Mutations in a minibinder against an HTH cro/C1-type domain-containing protein

A tryptophan in a loop near the N-terminus was the most distinctive residue of the site examined on the target, an HTH cro/C1-type domain-containing protein from Alphaproteobacteria. The binder was a 74-residue minibinder, and each mutant was built on the running best and compared with it. All structures and outcomes were computed with a structure prediction model, not measured, and real binding may differ.

Target sequence: MGDNWYSPEAATFGDRVAAAREAASMTQVQLAKRLGVKLGTLQGWEDDTAEPRANKLQMLAGLLNVSIMWLLNGEGDGVEGPVEDNAVPVAITDIMREMREMKIQMQQGADRLARLEKKLRLTLKEIEQ

Starting binder sequence: SSRRRQRRRFRIAMTRKLLRYLRRMRASGPPPGILRNIDRIERKLYRMLSKLEAAEAAAANGADDDEADAILRR

Folding the sequences together gives this model.
Amino acid sequence: MGDNWYSPEAATFGDRVAAAREAASMTQVQLAKRLGVKLGTLQGWEDDTAEPRANKLQMLAGLLNVSIMWLLNGEGDGVEGPVEDNAVPVAITDIMREMREMKIQMQQGADRLARLEKKLRLTLKEIEQ
Amino acid sequence: SSRRRQRRRFRIAMTRKLLRYLRRMRASGPPPGILRNIDRIERKLYRMLSKLEAAEAAAANGADDDEADAILRR
Repeated sequence: MGDNWYSPEAATFGDRVAAAREAASMTQVQLAKRLGVKLGTLQGWEDDTAEPRANKLQMLAGLLNVSIMWLLNGEGDGVEGPVEDNAVPVAITDIMREMREMKIQMQQGADRLARLEKKLRLTLKEIEQ
Repeated sequence: SSRRRQRRRFRIAMTRKLLRYLRRMRASGPPPGILRNIDRIERKLYRMLSKLEAAEAAAANGADDDEADAILRR
């Protein structure tokens, strides 16, 4: 049950990097320094906005004492997930609702932009005729 | 004791996961109104995480469940 927390269905690469770093009692600054990368680079990996190249992935796995396979997909030697608790505080559920509402707003904006782009493309096609 | 420790650790993991999702939302370039909400929620999550981590650290140093819970109530 705890080992599902870091599966590819439940976690991202960044989630696993962050969890392993925290299990090793390191801050992001400390890990970035040991890896020889800028703090922003490590933050991008943990936030899933960038991915390490193979040599940095190897160093990361070694420094965090986890397997490369565990970092990539949660399989093999890694860190154990927390024991799930059904009692989630109201403050956390309220925040989750706010984040869901924001996600919906961003999707609606993206959908509107896609519709405008299509309309522009069709209009340009008509001008060419 | 053990169940309270498991509960704290689960909440720490959940709070950290929510903070990572917020950072991803910020990286996607949201409108200013959404960005302000992200900043507000991030501050709430960091305060919550700080208390949870302090309670977990106190428990590791021998504090009992009542002392750890008092940290969460600050």

R20Y, in helix 1 of the binder, ranked lower than the starting design, which remained the running best. The mutation exchanged a flexible, positively charged side chain for a neutral aromatic one. Neither design could be placed reliably on the target, so contacts could not explain the difference.

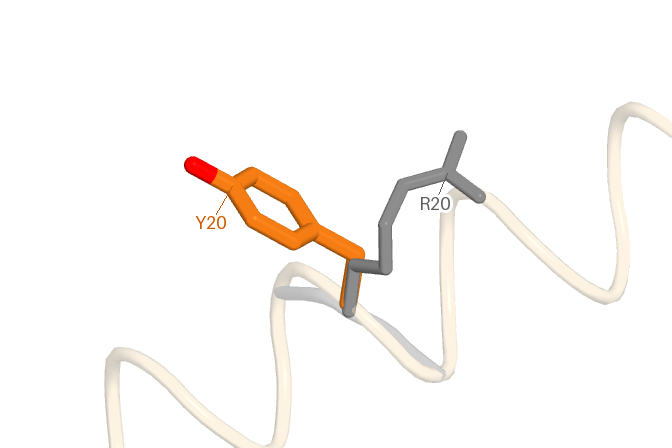
R20Y with the earlier binder laid onto the mutant's pose, the old side chain in gray and the new in orange; target residues, blue in the close-ups, were too distant to draw here. The close-ups each come from a single predicted structure, whose polar contacts are dashed; the text follows the consensus of the predictions, so the two can differ.

The double mutant M25Y/L45Y also ranked lower and was set aside. It put tyrosines in place of nonpolar side chains in helix 1 and helix 2, adding rigid rings and polar hydroxyl groups. The binder's position remained uncertain, and the effects of the two mutations could not be separated.

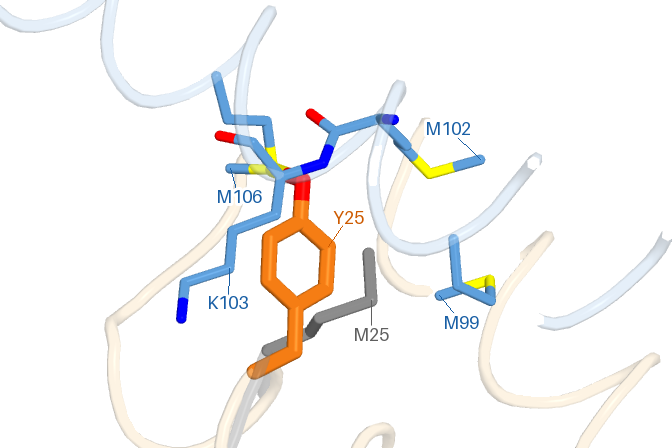
M25Y with the earlier binder laid onto the mutant's pose, showing target M99, M102, K103 and M106.

With S28Q in helix 1, the modelled interaction got stronger, and this mutant became the running best. The binder now had a well-defined position, in which Q28 rested against target M106. Glutamine reaches farther than serine, and its methylene groups may have given the methionine a surface to pack against.

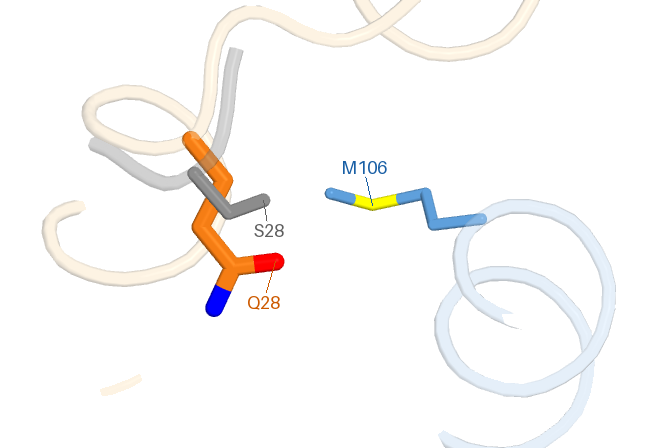
S28Q beside target M106.

K17Y, in helix 1, ranked lower and was not kept. Binder K17 had donated a hydrogen bond to the backbone of target A10, whereas the mutant could not be placed with confidence. A rigid tyrosine probably could not reproduce the reach and geometry of the lysine's amino group.

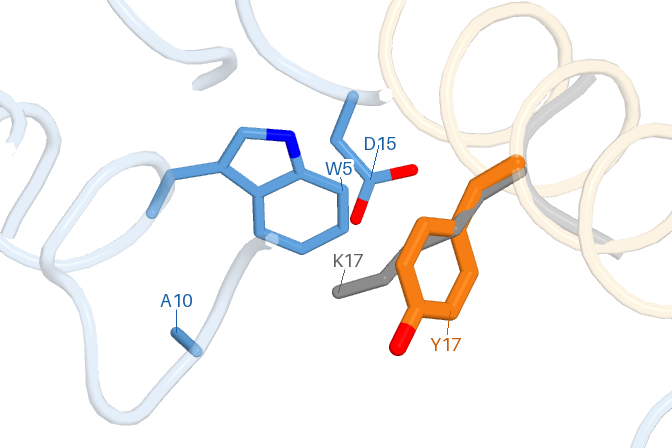
K17Y laid onto the earlier design's pose, with target W5, A10 and D15.

T15I strengthened the modelled interaction and was carried forward with S28Q. The threonine in helix 1 had only grazed target I92, while the isoleucine packed against it. Next door, binder M14 moved its contact from target W5 to V88. Replacing a hydroxyl with a larger hydrocarbon group plausibly made a better match for the nonpolar side chain of I92.

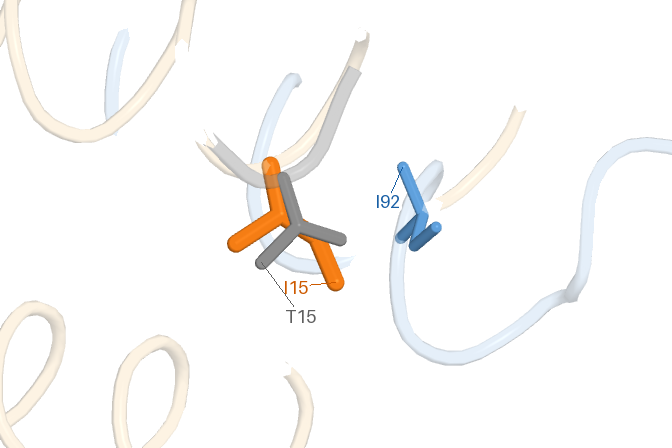
T15I beside target I92.

In helix 2, N37W ranked far lower and was dropped. Binder N37 had lain against target M102, and with tryptophan there the complex no longer had a dependable arrangement. Although methionine often pairs well with aromatic rings, the indole may have been too large for the space beside this one.

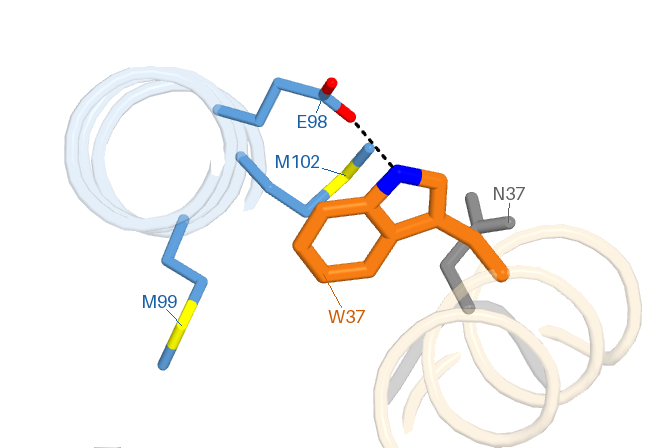
N37W with target E98, M99 and M102.

The modelled interaction became much weaker with I34F, also in helix 2, and the running best stood. Phenylalanine touched the same target residues as isoleucine had, M102, Q105 and M106, but binder I38 and I41 both lost their packing against M102. The ring may have propped helix 2 away from the target, preserving local contacts at the expense of those in the following turns.

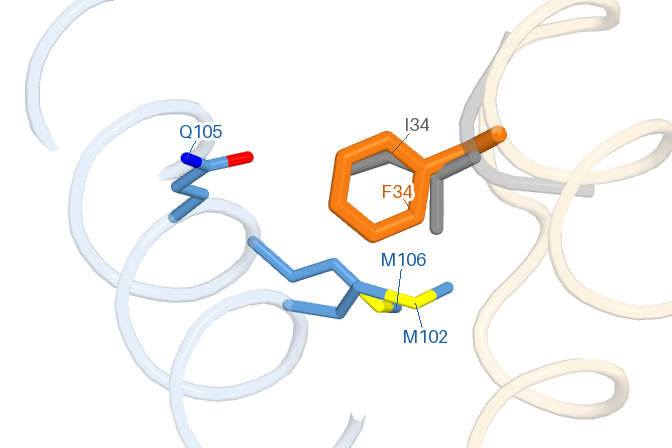
I34F with target M102, Q105 and M106.

M14Y/M25V, which replaced two methionines in helix 1, ranked far lower and was discarded. Binder M14 had contacted target V88, and M25 had lain against target M102 and M106; the mutant had no reliable placement. Tyrosine could have crowded the first site, or the short, branched valine could have fallen short at the second, but neither mutation was tested alone.

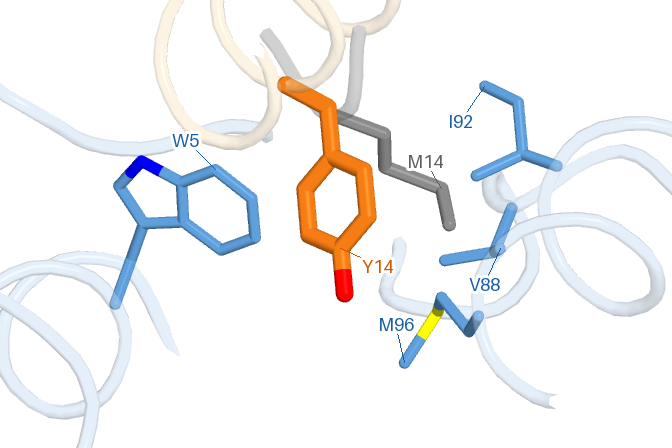
M14Y with target W5, V88, I92 and M96.

F10D, in helix 1, weakened the modelled interaction and was not retained. The phenylalanine had packed among target loop residues W5, P82, E84 and D85. Aspartate kept P82 and formed a hydrogen bond to the backbone of target V83, but binder Q6, A13 and R24 lost their packing against target V83, P82 and D47, respectively. The new bond apparently did not make up for the ring's broad surface, and a negative charge near E84 and D85 may have added to the cost.

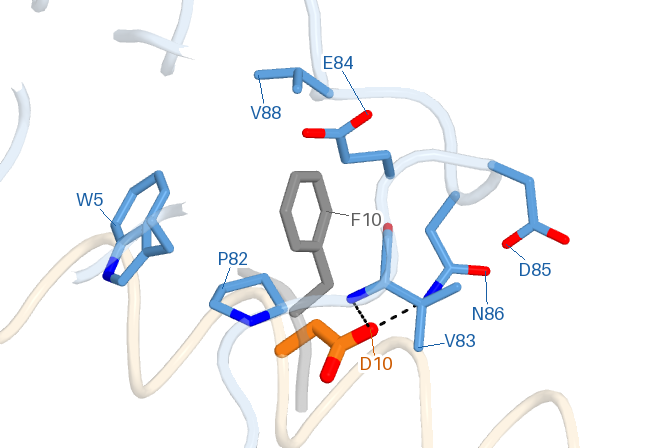
F10D with target W5, P82, V83, E84, D85, N86 and V88.

Q6L, near the start of helix 1, ranked far below the running best and was rejected. Both glutamine and leucine packed against target V83. A leucine would ordinarily seem a good partner for valine, and the contacts did not explain the drop.

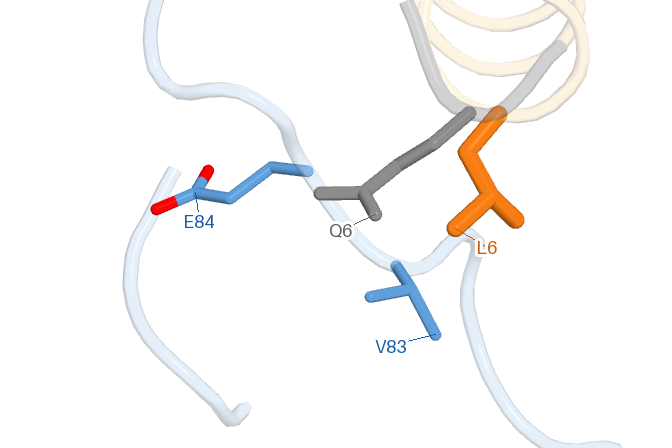
Q6L beside target V83 and E84.

L45W made the modelled interaction much weaker, so the leucine stayed. From helix 2, L45 had made an aliphatic contact with target I95, while the tryptophan mutant could not be positioned reliably. A bulky ring probably fitted poorly against this part of the target helix. The earlier mutant containing L45Y was consistent with that reading, although it carried a second mutation.

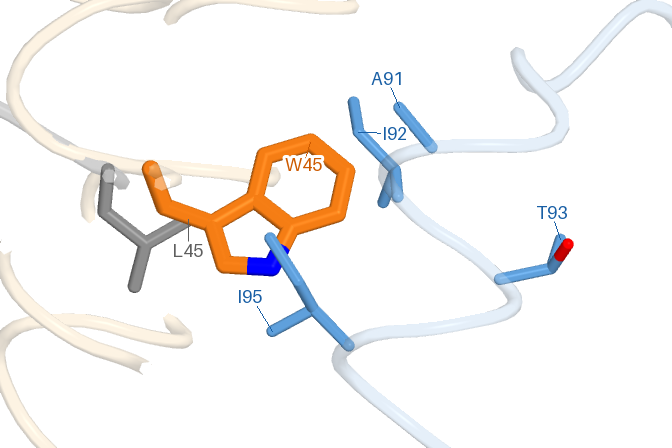
L45W laid onto the earlier design's pose, with target A91, I92, T93 and I95.

R20A ranked far lower and was likewise left behind. In the running best, this helix 1 arginine lay along target D15 and A18 and formed a salt bridge with D15. Alanine offered neither the charge nor the length, and the binder's placement became uncertain. Together with R20Y, this suggested that the position needed a long, positive side chain and that bulk alone was no substitute.

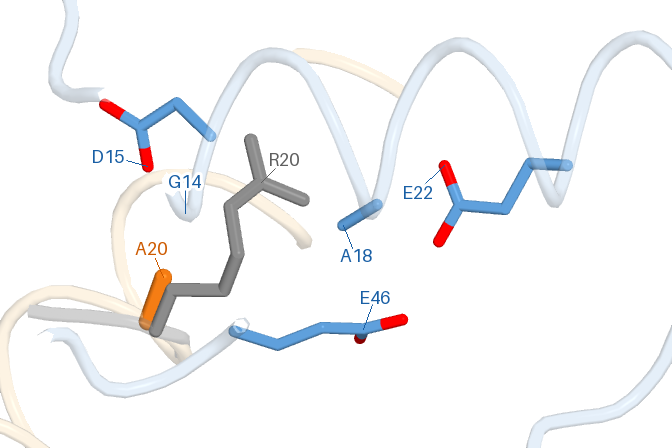
R20A laid onto the earlier design's pose, with target G14, D15, A18, E22 and E46.

At the adjacent position, Y21E ranked higher and became the running best. The tyrosine had packed against target M99, whereas the glutamate formed a salt bridge with target K103. Binder K17 also gained a salt bridge with target D15, and binder M25 gained packing against K103. Pairing with the lysine seemed to be worth more than the aromatic contact, and removing the ring may have let neighboring side chains settle closer.

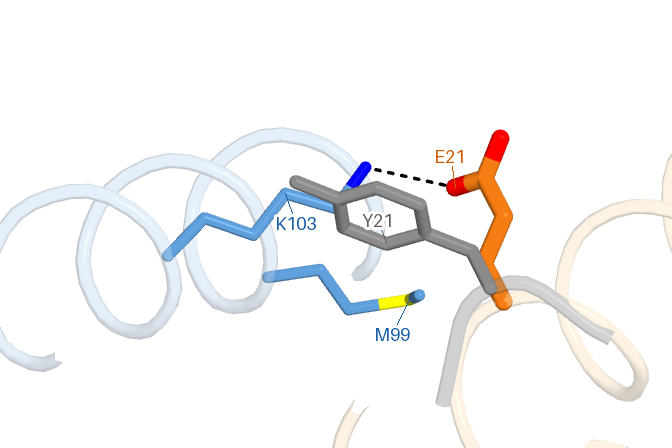
Y21E with target M99 and K103.

With L18W in helix 1, the modelled interaction got much weaker, and the mutation was not kept. Leucine had contacted target M96 and M99; tryptophan reached I92 and I95 as well, but the binder shifted. Binder R7 picked up target W5 and P82, and F10 picked up target Y6, while F10 lost P82 and E84 and binder Q6 lost V83. The indole appeared to make room for itself by displacing the start of the helix.

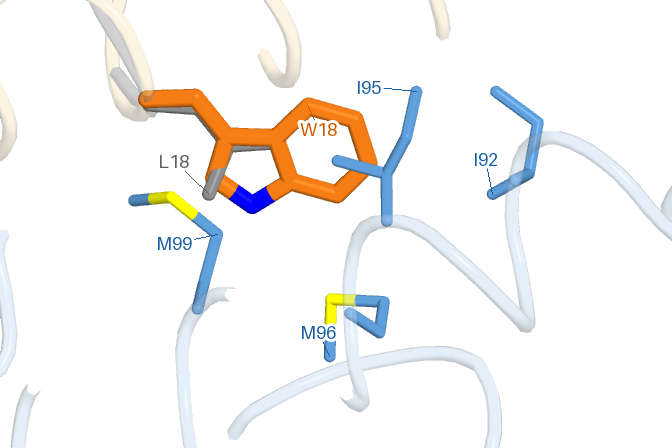
L18W with the earlier binder laid onto the mutant's pose, showing target I92, I95, M96 and M99.

R24Y ranked far lower, leaving the running best unchanged. This helix 1 arginine had formed salt bridges with target D15 and D48, hydrogen-bonded to T12 and the backbone of E46, and packed against D47. Tyrosine made no persistent contact, the binder moved, binder K17 lost its bonds to target A10 and D15, and binder F10 lost target E84. A neutral phenol presumably could not replace a charged guanidinium group that donates hydrogen bonds in several directions.

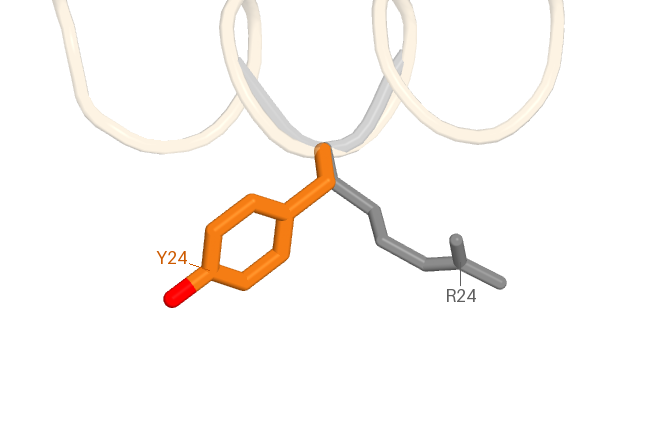
R24Y with the earlier binder laid onto the mutant's pose and no target residue near enough to draw.

R11W/M14L, both in helix 1, gave a weaker modelled interaction and was set aside. Binder R11 had hydrogen-bonded to the backbone of target A87 and touched P89. Tryptophan gave up that bond and spread over target W5, P82, V88, P89 and I92. Binder M14 had by then been packing against W5, V88 and I92, whereas leucine only brushed target D15, I92 and M96. The binder shifted, bringing E21 against target M99 but taking Q6 off target V83 and F10 off target E84 and D85. That rearrangement may have outweighed the added packing, though it could not be assigned to either mutation.

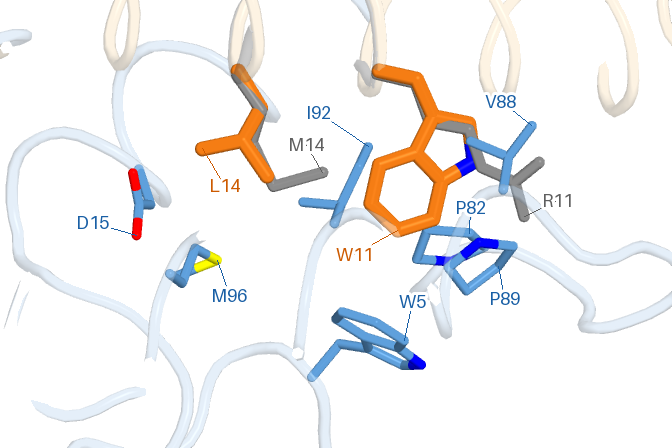
R11W/M14L with the earlier binder laid onto the mutant's pose, showing target W5, D15, P82, V88, P89, I92 and M96.

M14L/I34S ranked higher, and both mutations entered the running best. In helix 1, L14 kept the methionine's contacts with target W5 and I92 but not V88. In helix 2, S34 only skimmed target M102, where isoleucine had packed against M102 and M106, and binder I41 lost target E98. These losses did not explain the gain, and neither mutation could be credited alone. The result did suggest that leucine was tolerated at position 14, making R11W the likelier source of the preceding drop.

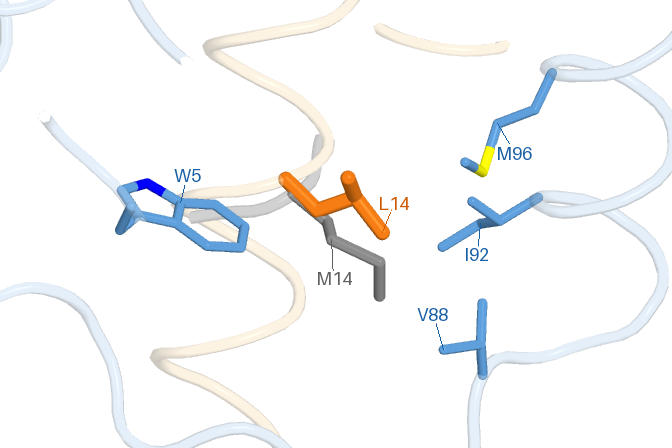
M14L with target W5, V88, I92 and M96.

R7P/R11K, in helix 1, weakened the modelled interaction and was not adopted. Binder R7 had formed a salt bridge with target D85, which proline scarcely reached. Lysine at position 11 kept the contact with target P89 but lost the hydrogen bond to the A87 backbone. Farther away, binder R24 lost its packing against target T12 and its bond to the E46 backbone, and binder I41 lost target I95. The missing polar bonds or proline's tendency to disrupt helices could each have contributed.

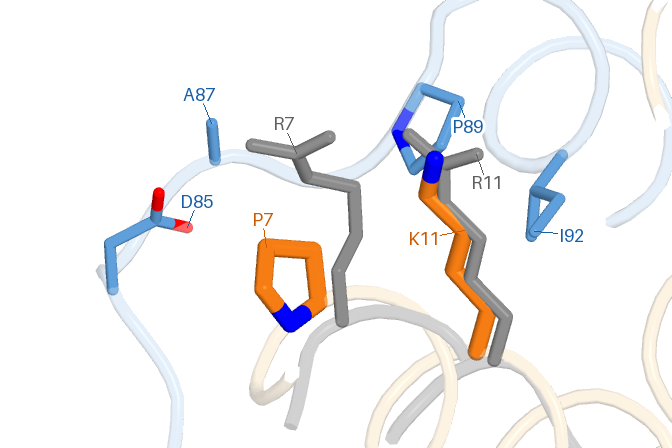
R7P/R11K with target D85, A87, P89 and I92.

The best design of the series carried M14L/T15I/Y21E/S28Q/I34S. It ranked far higher than the starting design, and its interface was predicted with confidence.

Final binder sequence: SSRRRQRRRFRIALIRKLLRELRRMRAQGPPPGSLRNIDRIERKLYRMLSKLEAAEAAAANGADDDEADAILRR

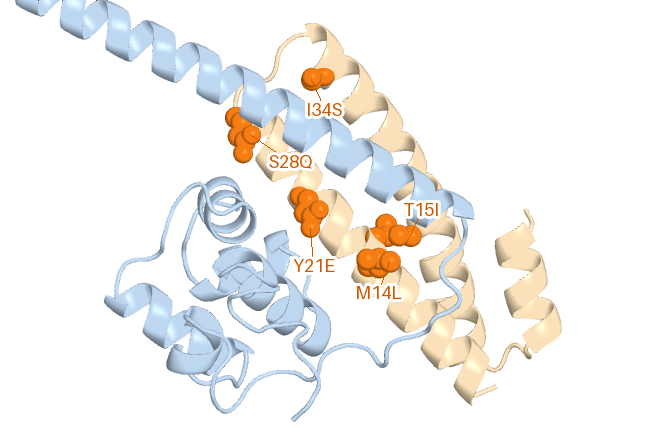
The whole final complex, with the target in pale blue, the binder in pale orange and the side chains that differ from the start as orange spheres.

Taken together, the predictions favored long, positively charged side chains on helix 1 facing the target's acidic residues. Binder R20 paired with target D15, R24 linked D15 and D48 while bonding to T12 and the E46 backbone, and K17 reached D15 and the A10 backbone. Every replacement tried at these positions ranked lower. Opposite target K103 the preference was reversed, with glutamate favored over tyrosine at binder position 21. Binder R16, R23 and R40 formed further salt bridges with target E22, D47 and E98, respectively, but were not varied.

Against the target's loops, the predictions favored an aromatic F10 beside target W5 and P82, glutamine over leucine at binder position 6, and retention of R7 and R11, although those arginines were changed only in double mutants. Along the target helix from I92 to M106, they favored medium-sized, mostly nonpolar side chains: binder L14 and I15 at I92, L18 at M96 and M99, L45 at I95, and M25 at M102 and M106. The polar binder residues Q28 and N37 were preferred beside M106 and M102, while L22, P30, I38, I41 and M48 completed this surface without being tested.

The predictions disfavored removing the charges that faced target D15, putting aspartate in place of the ring at binder position 10, and introducing large aromatic side chains at binder positions 18, 34, 37 and 45. A larger side chain could touch more of the target and still rank lower, so the preferred choice was generally one that matched the local chemistry while leaving the rest of the interface in place.